# Fitting a nanobody to an ArsR/SmtB metalloregulator

The surface this nanobody covers spans helices, short strands and connecting loops, with acidic side chains scattered among arginines and nonpolar patches. It belongs to an ArsR/SmtB family metalloregulator, a transcription factor from Granulosicoccus sp.

Target sequence: MNHADTELYAARAFAALGSEQRLAVLQVLVRAGPEGLTVGALRERVGLPASTLTHHLKTLADAELVEQERRGREIYCAAAAYDRIELLSQFLLAQCCADAS

Starting nanobody: QVQLQESGGGLVQAGGSLRLSCAASGRTDDLRTMGWFRQAPGKEREFVAAISLSYGFTKYVDSVKGRFTISRDNSKNTVYLEMNSLKPEDTAVYYCGASSQILGHRVRASEYDYWGQGTQVTVSS

Co-folded model of the target and the binder:
């Protein structure tokens, strides 16, 4: 992934995470691990109305931060990849103090 | 709909290189992921490499890491698989796949909605 792709992704991901509710959704999914949670279990843990959670999940998925997978009759939500979350924190600090004398 | 056209397969000696291309045409606006799968005789189709069209995230099966590189050119709706240091066990039909789902934690063939016809790669010892 080149620098232009990284900058684009960081901008879109930070915009998607510019919500206390969406941060909470992502943090719950990160804590749940790679198998994720059903939509129902996720809603219960974050305490959001179904329509609100659906909107947030779409915003997070458009930024490629979460994924959804059908498993039988259930839909599971999970963080898309943990290295993408690590990339965001490293992006902000990668050039720390480079121009300081 | 989406049509996928592979090219670049062939016969090559072990240690050699090939570059596969997959051009997508039709209604490509909803595509999020493209990738390569391969199927050797008597085996199930296996994942090789995939790329996020929006952001360029990549995934590879462990057996090809360091040898294969997937890339994209969105202006041409095309993905490439650069295959170096080829081994006889890389011999297979290589299929291009495209999906409207993002490239996530697991890569599953069932999530790919469109497939090419396949291109043969044969690596002789």
């Amino acid at each position: 992934m080149n620098h232009a792709d990284t900058e684009l992704y960081a901008a879109r991901a930070f915009a998607a995470l510019g919500s206390e509710q969406r941060l909470a959704v992502l943090q719950v999914l990160v804590r749940a691990g790679p198998e994720g949670l059903t939509v129902g279990a996720l809603r219960e843990r974050v305490g959001l109305p179904a329509s609100t959670l659906t909107h947030h999940l779409k915003t997070l998925a458009d930024a490629e931060l979460v994924e959804q997978e059908r498993r039988g009759r259930e839909i599971y939500c999970a963080a898309a990849a943990y290295d993408r979350i690590e990339l965001l924190s490293q992006f902000l600090l990668a050039q720390c103090c480079a121009d300081a004398s | 709909q989406v049509q996928l056209q592979e090219s670049g397969g062939g016969l090559v000696q072990a240690g050699g290189s090939l570059r596969l291309s997959c051009a997508a045409s039709g209604r490509t606006d909803d595509l999020r992921t493209m990738g390569w799968f391969r199927q050797a005789p008597g085996k199930e189709r296996e994942f090789v490499a995939a790329i996020s069209l929006s952001y360029g995230f990549t995934k590879y099966v462990d057996s090809v890491k360091g040898r294969f590189t997937i890339s994209r050119d969105n202006s041409k709706n095309t993905v490439y698989l650069e295959m170096n240091s080829l081994k006889p066990e890389d011999t297979a039909v290589y299929y291009c796949g495209a999906s409207s789902q993002i490239l996530g934690h697991r890569v599953r063939a069932s999530e790919y909605d469109y497939w090419g016809q396949g291109t043969q790669v044969t690596v002789s010892s």

Every structure and outcome here is computed, and none has been confirmed by experiment. Residues are numbered sequentially along each chain, without an antibody numbering scheme. Each round edits the incumbent, the best binder so far.

## Round 1

Problem: Evaluate the effect of Gly56Tyr + Gly104Arg + Arg108Gly on predicted affinity.

Solution: Predicted affinity decreases sharply. Binder Arg108 gives up its salt bridge to target Glu69, while two glycines that skim the target gain bulky side chains. No reliable pose emerges, so lost attraction and crowding are only possible causes. The starting design remains the incumbent.

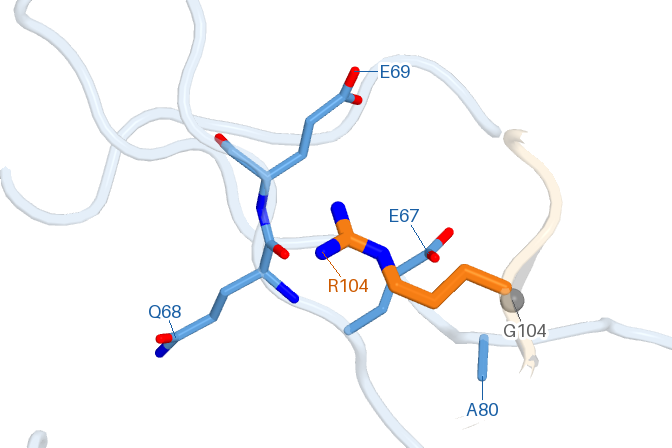
Gly104Arg is overlaid on the incumbent's pose, with the old residue gray, the new one orange, and target Glu67, Gln68, Glu69 and Ala80 blue. Dashes in these pictures mark polar contacts in a single prediction; the discussion ignores those that don't recur across predictions.

## Round 2

Problem: Would Phe57Tyr + Gly104Glu + Arg108Ser make the binder better?

Solution: Probably not; it looks far worse, and its placement is uncertain. The bridge to target Glu69 is again removed, and binder position 104 brings an acid toward target Glu67. Both changes plausibly suit this acidic strand poorly, though the new hydroxyl at binder position 57 may also contribute.

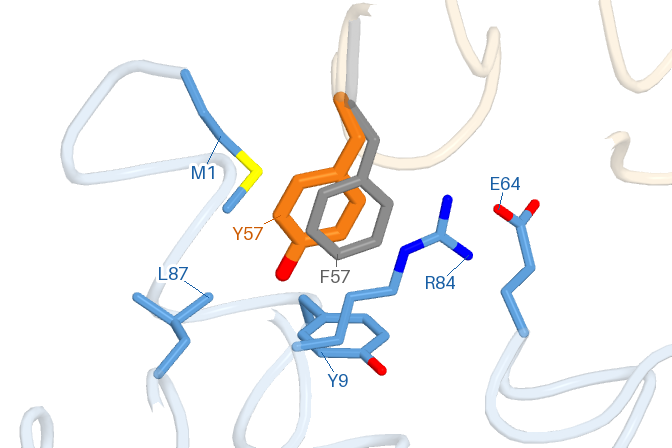
Phe57Tyr is laid onto the incumbent's pose beside target Met1, Tyr9 and Arg84.

## Round 3

Problem: Report the expected binding outcome of Ser54Gly + Phe57Gln relative to the incumbent.

Solution: Binding is likely much impaired. In the incumbent's CDR2 loop, Phe57 rests against target Met1, Tyr9 and Arg84, whereas Ser54 makes little contact. Trading the ring for a polar amide is the likelier cause, but there is no dependable pose to check.

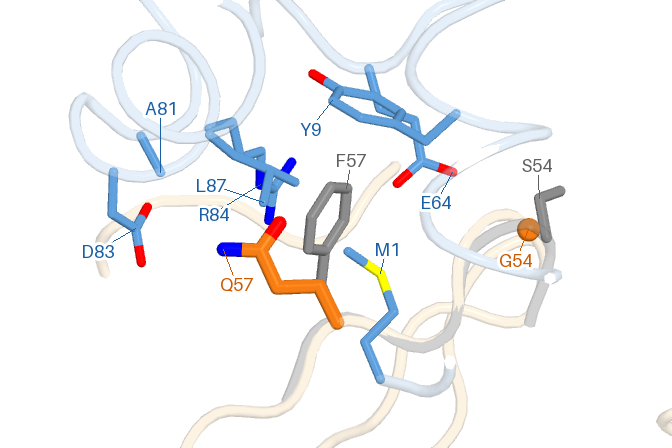
Ser54Gly + Phe57Gln is superimposed on the incumbent's pose near target Met1, Tyr9, Glu64 and Arg84.

## Round 4

Problem: Evaluate how Ser52Arg + Tyr55Phe affects modelled affinity.

Solution: Modelled affinity falls steeply, with no clear binding arrangement. Binder Ser52 hydrogen-bonds to target Glu64 in the incumbent. Arginine offers a complementary charge but may be too long for a space that serine fits. The accompanying edit keeps its ring and removes only a hydroxyl.

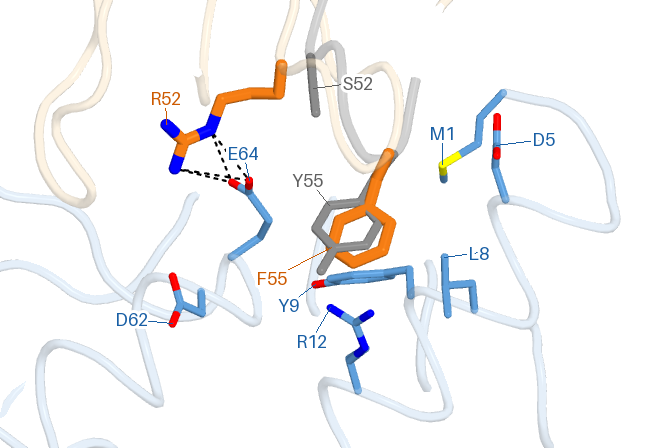
Ser52Arg + Tyr55Phe appears with target Leu8, Tyr9, Arg12 and Glu64.

## Round 5

Problem: Would Tyr55Lys + Ile102Tyr improve the binder?

Solution: Probably not; it looks much worse. Binder Tyr55 nestles among target Leu8, Tyr9, Arg12, Ala63 and Glu64, and lysine would replace that broad ring with a positive charge near the arginine. Binder Ile102, against target Glu64 and Glu67, also grows larger. Without a trustworthy pose, either could be responsible.

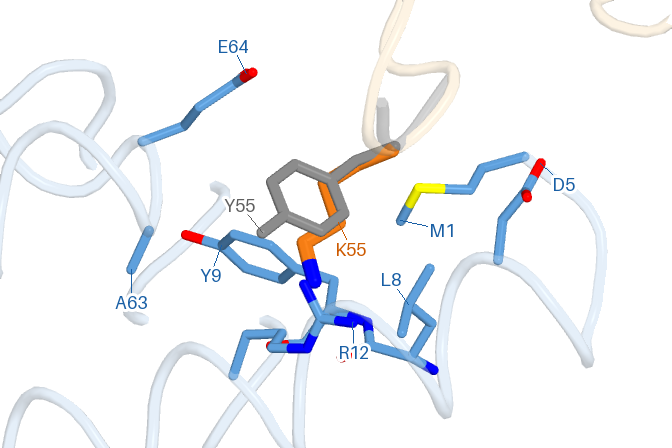
Tyr55Lys is overlaid on the incumbent's pose among target Leu8, Tyr9, Arg12 and Glu64.

## Round 6

Problem: Report the expected outcome of Gly56Trp + Phe57Tyr for binding.

Solution: Binding is likely severely impaired, and the variant cannot be placed reliably. Binder Gly56 grazes target Met1 and Asp5. Tryptophan there could crowd the target's first helix or restrict the loop's backbone, while the neighboring edit adds polarity to a contact ring.

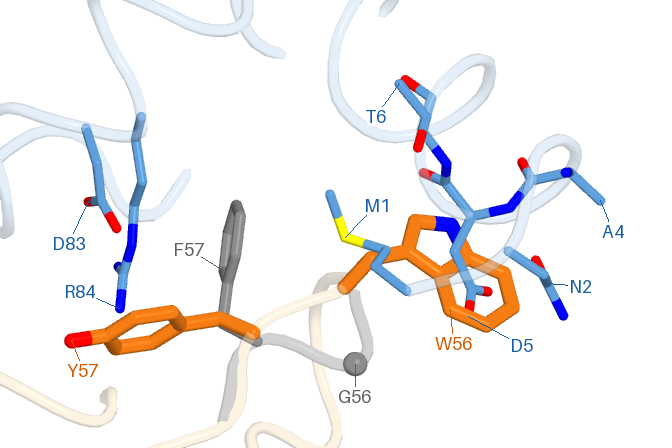
Gly56Trp + Phe57Tyr is laid onto the incumbent's pose near target Met1, Asp5 and Arg84.

## Round 7

Problem: Evaluate the effect of Tyr55Phe + Ile102Val + Glu111Gln on predicted affinity.

Solution: Predicted affinity increases, and all three edits enter the incumbent. Binder Phe55 keeps the tyrosine's neighbors, suggesting that the hydroxyl is dispensable. In CDR3, Val102 retains target Glu64 and Glu67 and adds Ala61, which binder Arg32 now also touches, although it comes close to the like charge of target Lys58. Binder Gln111 removes a negative charge beside target Glu69. Better fit and reduced repulsion are both plausible, but their shares cannot be separated.

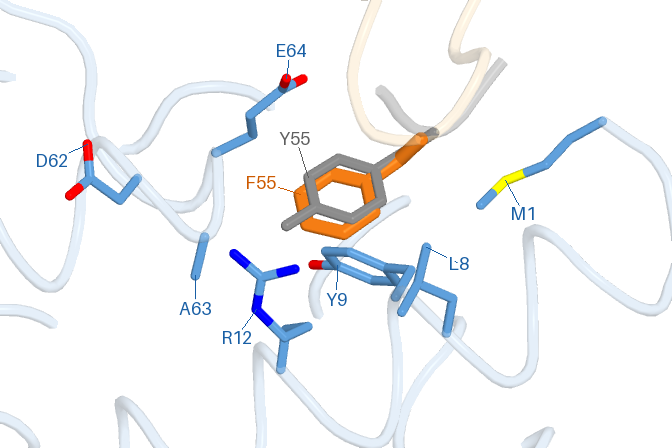
Tyr55Phe is shown among target Leu8, Tyr9, Arg12, Ala63 and Glu64.

## Round 8

Problem: Would Val102Thr + Gly104Asp make the binder better?

Solution: Probably not; it looks worse. Binder Thr102 is valine's size but more polar, and keeps target Glu64 while losing Ala61 and Glu67. Binder Asp104 presses its negative charge against target Glu67, and binder Arg32 loses contacts that include a salt bridge to target Asp62. A new hydrogen bond from binder His105 to target Glu67 apparently cannot compensate.

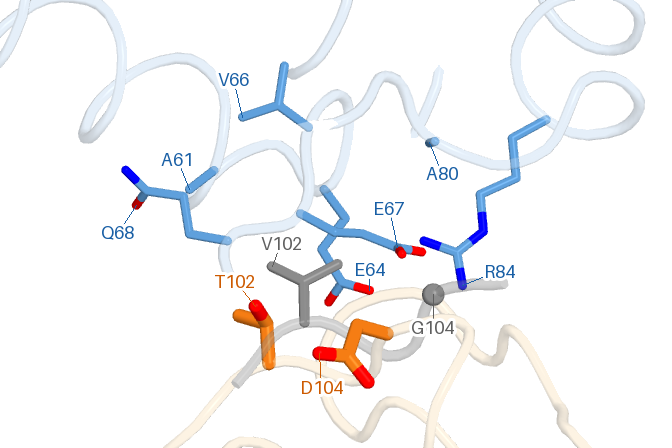
Val102Thr + Gly104Asp appears beside target Ala61, Glu64 and Glu67.

## Round 9

Problem: Report how Phe55Leu + Phe57Thr + Arg108Asn is expected to bind relative to the incumbent.

Solution: It likely binds far more weakly. The binder sheds both rings that meet target Tyr9, along with the Arg108 bridge to target Glu69. No convincing pose remains, perhaps because separate parts of the interface lose support together.

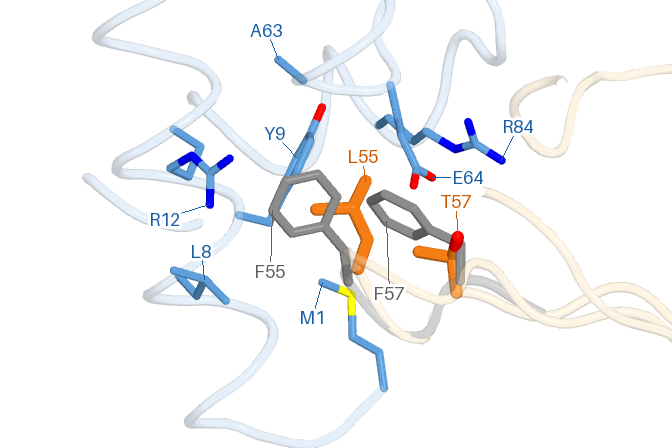
Phe55Leu + Phe57Thr is superimposed on the incumbent's pose near target Met1, Tyr9, Arg12 and Arg84.

## Round 10

Problem: Evaluate what Ser54Arg + Phe55Trp + Phe57Gln does to computed affinity.

Solution: Computed affinity drops greatly, leaving the pose unresolved. Binder Arg54 could repel target Arg12, Trp55 may overfill the phenylalanine's site, and Gln57 again removes a ring from target Met1, Tyr9 and Arg84. Any of these might account for the drop.

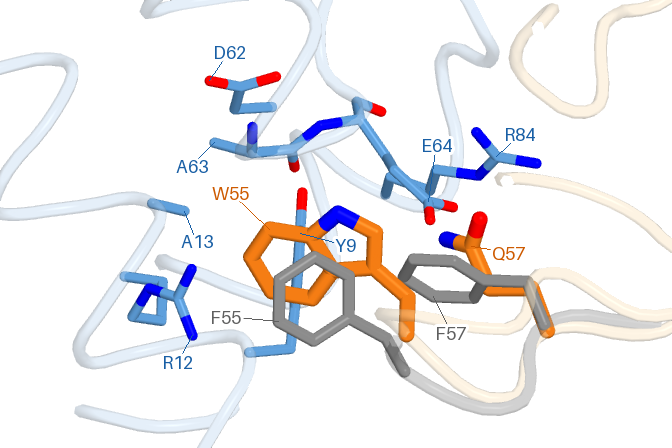
Phe55Trp + Phe57Gln is overlaid on the incumbent's pose with target Tyr9, Arg12, Glu64 and Arg84.

## Round 11

Problem: Would Gln101His + His105Tyr + Gln111Glu give a better binder?

Solution: Probably not; it looks far worse. Binder His105 fits against target Pro34, Ala80 and Tyr82, with hydrogen bonds involving backbone atoms to target Glu67, Ala79 and Ala80. Tyrosine replaces this network with packing against target Ala80 and Ala81 and a bond to the Tyr82 backbone. Binder Glu111 also restores a like charge near target Glu69. Either change could be costly, whereas binder position 101 stays peripheral.

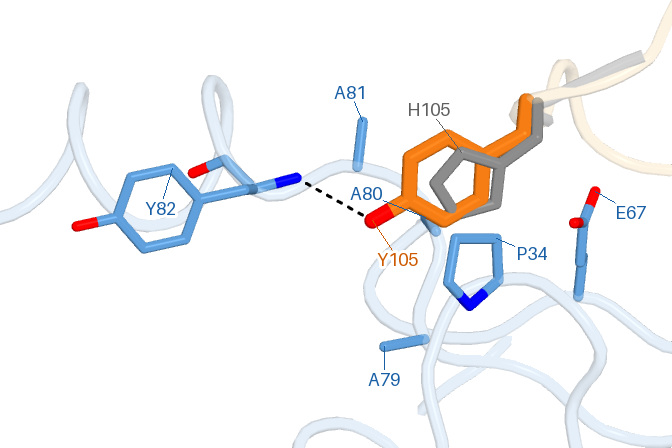
His105Tyr is shown with target Pro34, Glu67, Ala79, Ala80, Ala81 and Tyr82.

## Round 12

Problem: Report the expected binding outcome of Phe55Trp + Phe57Thr.

Solution: Binding is likely much poorer, and no pose is credible. Both binder phenylalanines meet target Tyr9 in the incumbent. Enlarging one apparently does not make up for shrinking the other, although tryptophan's own effect is not isolated.

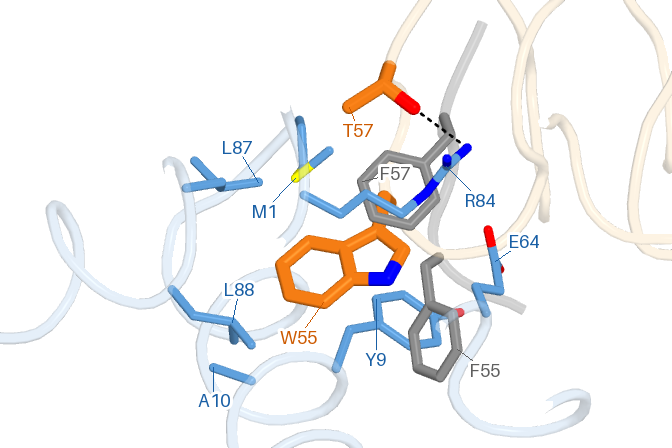
Phe55Trp + Phe57Thr appears near target Met1, Tyr9, Glu64 and Arg84.

## Round 13

Problem: Evaluate the effect of Arg32Gly + Gly56Ser + Leu103Lys on predicted affinity.

Solution: Predicted affinity decreases sharply. Binder Leu103 hydrogen-bonds through its backbone to target Arg84, so lysine could bring two positive charges together. The binder also loses the Arg32 bridge to target Asp62 and some flexibility at position 56. With the placement uncertain, these explanations remain tentative.

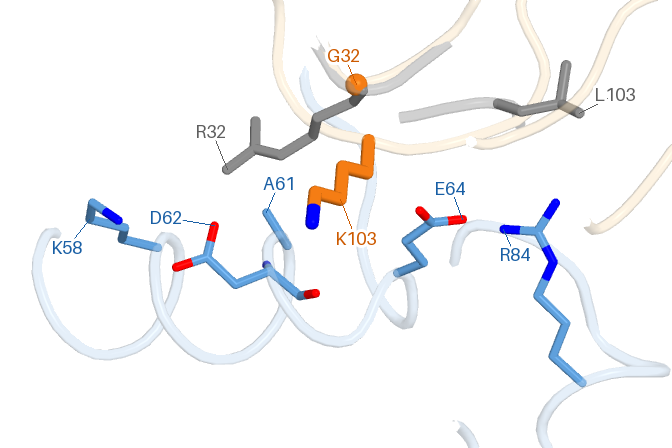
Arg32Gly + Leu103Lys is laid onto the incumbent's pose beside target Lys58, Asp62 and Arg84.

## Round 14

Problem: Would Arg32Thr + Ser54Lys make the binder better?

Solution: Probably, yes, and both edits carry forward. In CDR1, Thr32 gives up the bridge to target Asp62 and contact with Ala61, but removes a positive charge beside target Lys58. Binder Lys54 reaches farther than serine and hydrogen-bonds to the backbone of target Asp62, despite lying near target Arg12. The exchange appears favorable overall, suggesting that a salt bridge can be worth trading away.

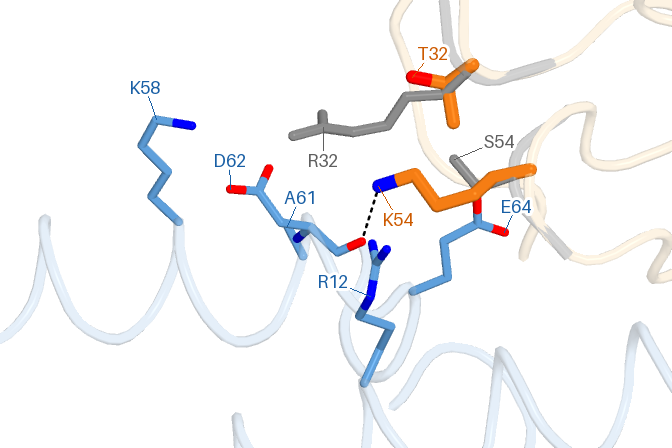
Arg32Thr + Ser54Lys is shown with target Arg12, Lys58, Ala61 and Asp62.

## Round 15

Problem: Report the expected binding of Lys54Thr + Val102Ile + Gln111Asp relative to the incumbent.

Solution: Binding is likely greatly impaired. Binder Thr54 lacks the bond to target Asp62, and binder Ile102 loses target Ala61, undoing contacts gained in rounds 14 and 7. Binder Asp111 has no stable partner, so contacts do not reveal its contribution.

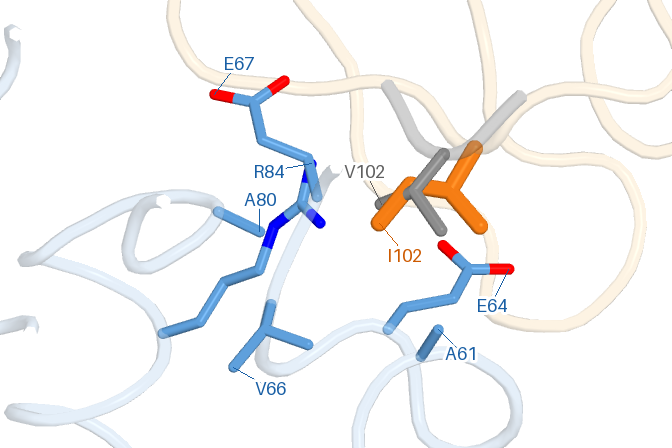
Val102Ile appears beside target Ala61, Glu64 and Glu67.

## Round 16

Problem: Evaluate how Lys54Leu + Phe55Lys + Gly104Phe changes modelled affinity.

Solution: Modelled affinity falls steeply, with no dependable pose. The side chain of binder Leu54 cannot hydrogen-bond to target Asp62, and binder Lys55 swaps a ring for a charge near target Arg12. Binder Phe104 may also crowd target Glu67 and Ala80.

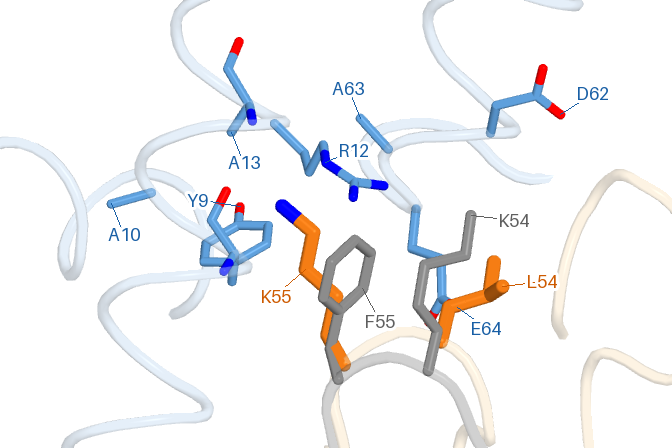
Lys54Leu + Phe55Lys is overlaid on the incumbent's pose near target Tyr9, Arg12 and Asp62.

## Round 17

Problem: Would Phe55Val + Val102Lys improve the binder?

Solution: Probably not; it looks much worse. Binder Val55 may be too small to span target Leu8, Tyr9 and Ala63. Binder Lys102 might attract target Glu64 and Glu67, but sacrifices valine's compact shape. The modelled complex is too uncertain to distinguish these effects.

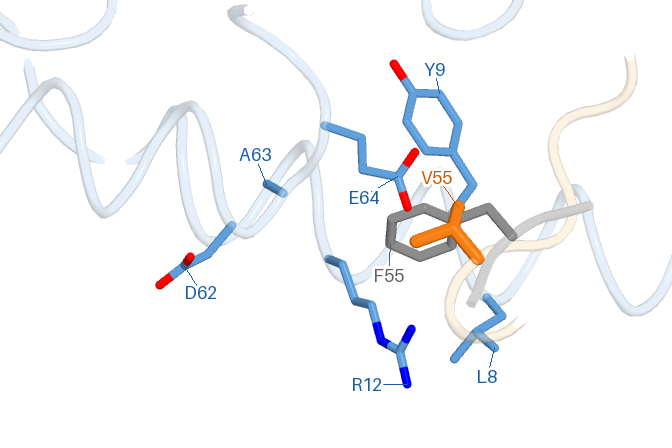
Phe55Val is shown among target Leu8, Tyr9, Arg12 and Ala63.

## Round 18

Problem: Report the expected binding outcome of Gly56Lys + Leu103Met.

Solution: Binding is likely impaired. Binder Lys56 gains a salt bridge to target Asp5, but framework Arg72 of the binder loses its own, so the new bridge may merely replace the old. Binder Met103 keeps the backbone bond to target Arg84, and binder Gln111 gains a hydrogen bond to target Glu69. These contacts do not fully explain the decline.

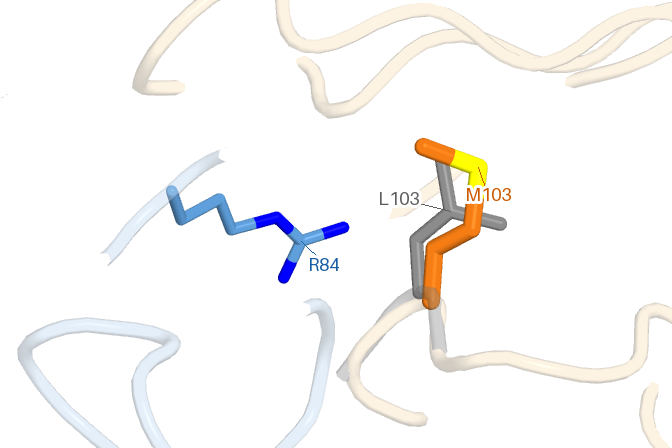
Leu103Met appears beside target Arg84.

## What this target wants from a binder

The best design is the incumbent from round 14: QVQLQESGGGLVQAGGSLRLSCAASGRTDDLTTMGWFRQAPGKEREFVAAISLKFGFTKYVDSVKGRFTISRDNSKNTVYLEMNSLKPEDTAVYYCGASSQVLGHRVRASQYDYWGQGTQVTVSS

It carries Arg32Thr + Ser54Lys + Tyr55Phe + Ile102Val + Glu111Gln and is predicted to be far better than the start, with moderate confidence in its interface.

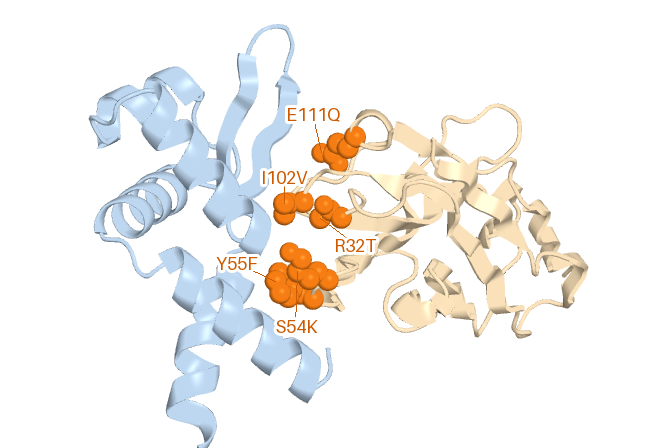
The final complex shows the target in pale blue, the binder in pale orange, and side chains that differ from the start as orange spheres.

In the binder's CDR2, the predictions favor phenylalanines at 55 and 57 around target Tyr9, a small hydrogen-bonding serine at 52 for target Glu64, and a lysine at 54 reaching the backbone of target Asp62, paired with threonine at 32 in CDR1. Binder Arg72 supplies a partner for target Asp5.

In CDR3, they favor compact, nonpolar Val102, the backbone bond from Leu103 to target Arg84, and His105 with its hydrogen-bond network. Binder Arg106 and Arg108 pair with target Glu35 and Glu69 respectively, while binder position 111 appears best left neutral.

They disfavor designs that replace the binder's Phe57 or Arg108, enlarge its Gly56 or Gly104, or put acids near target Glu67 and Glu69. Because every round combines edits, each single-position preference remains an inference.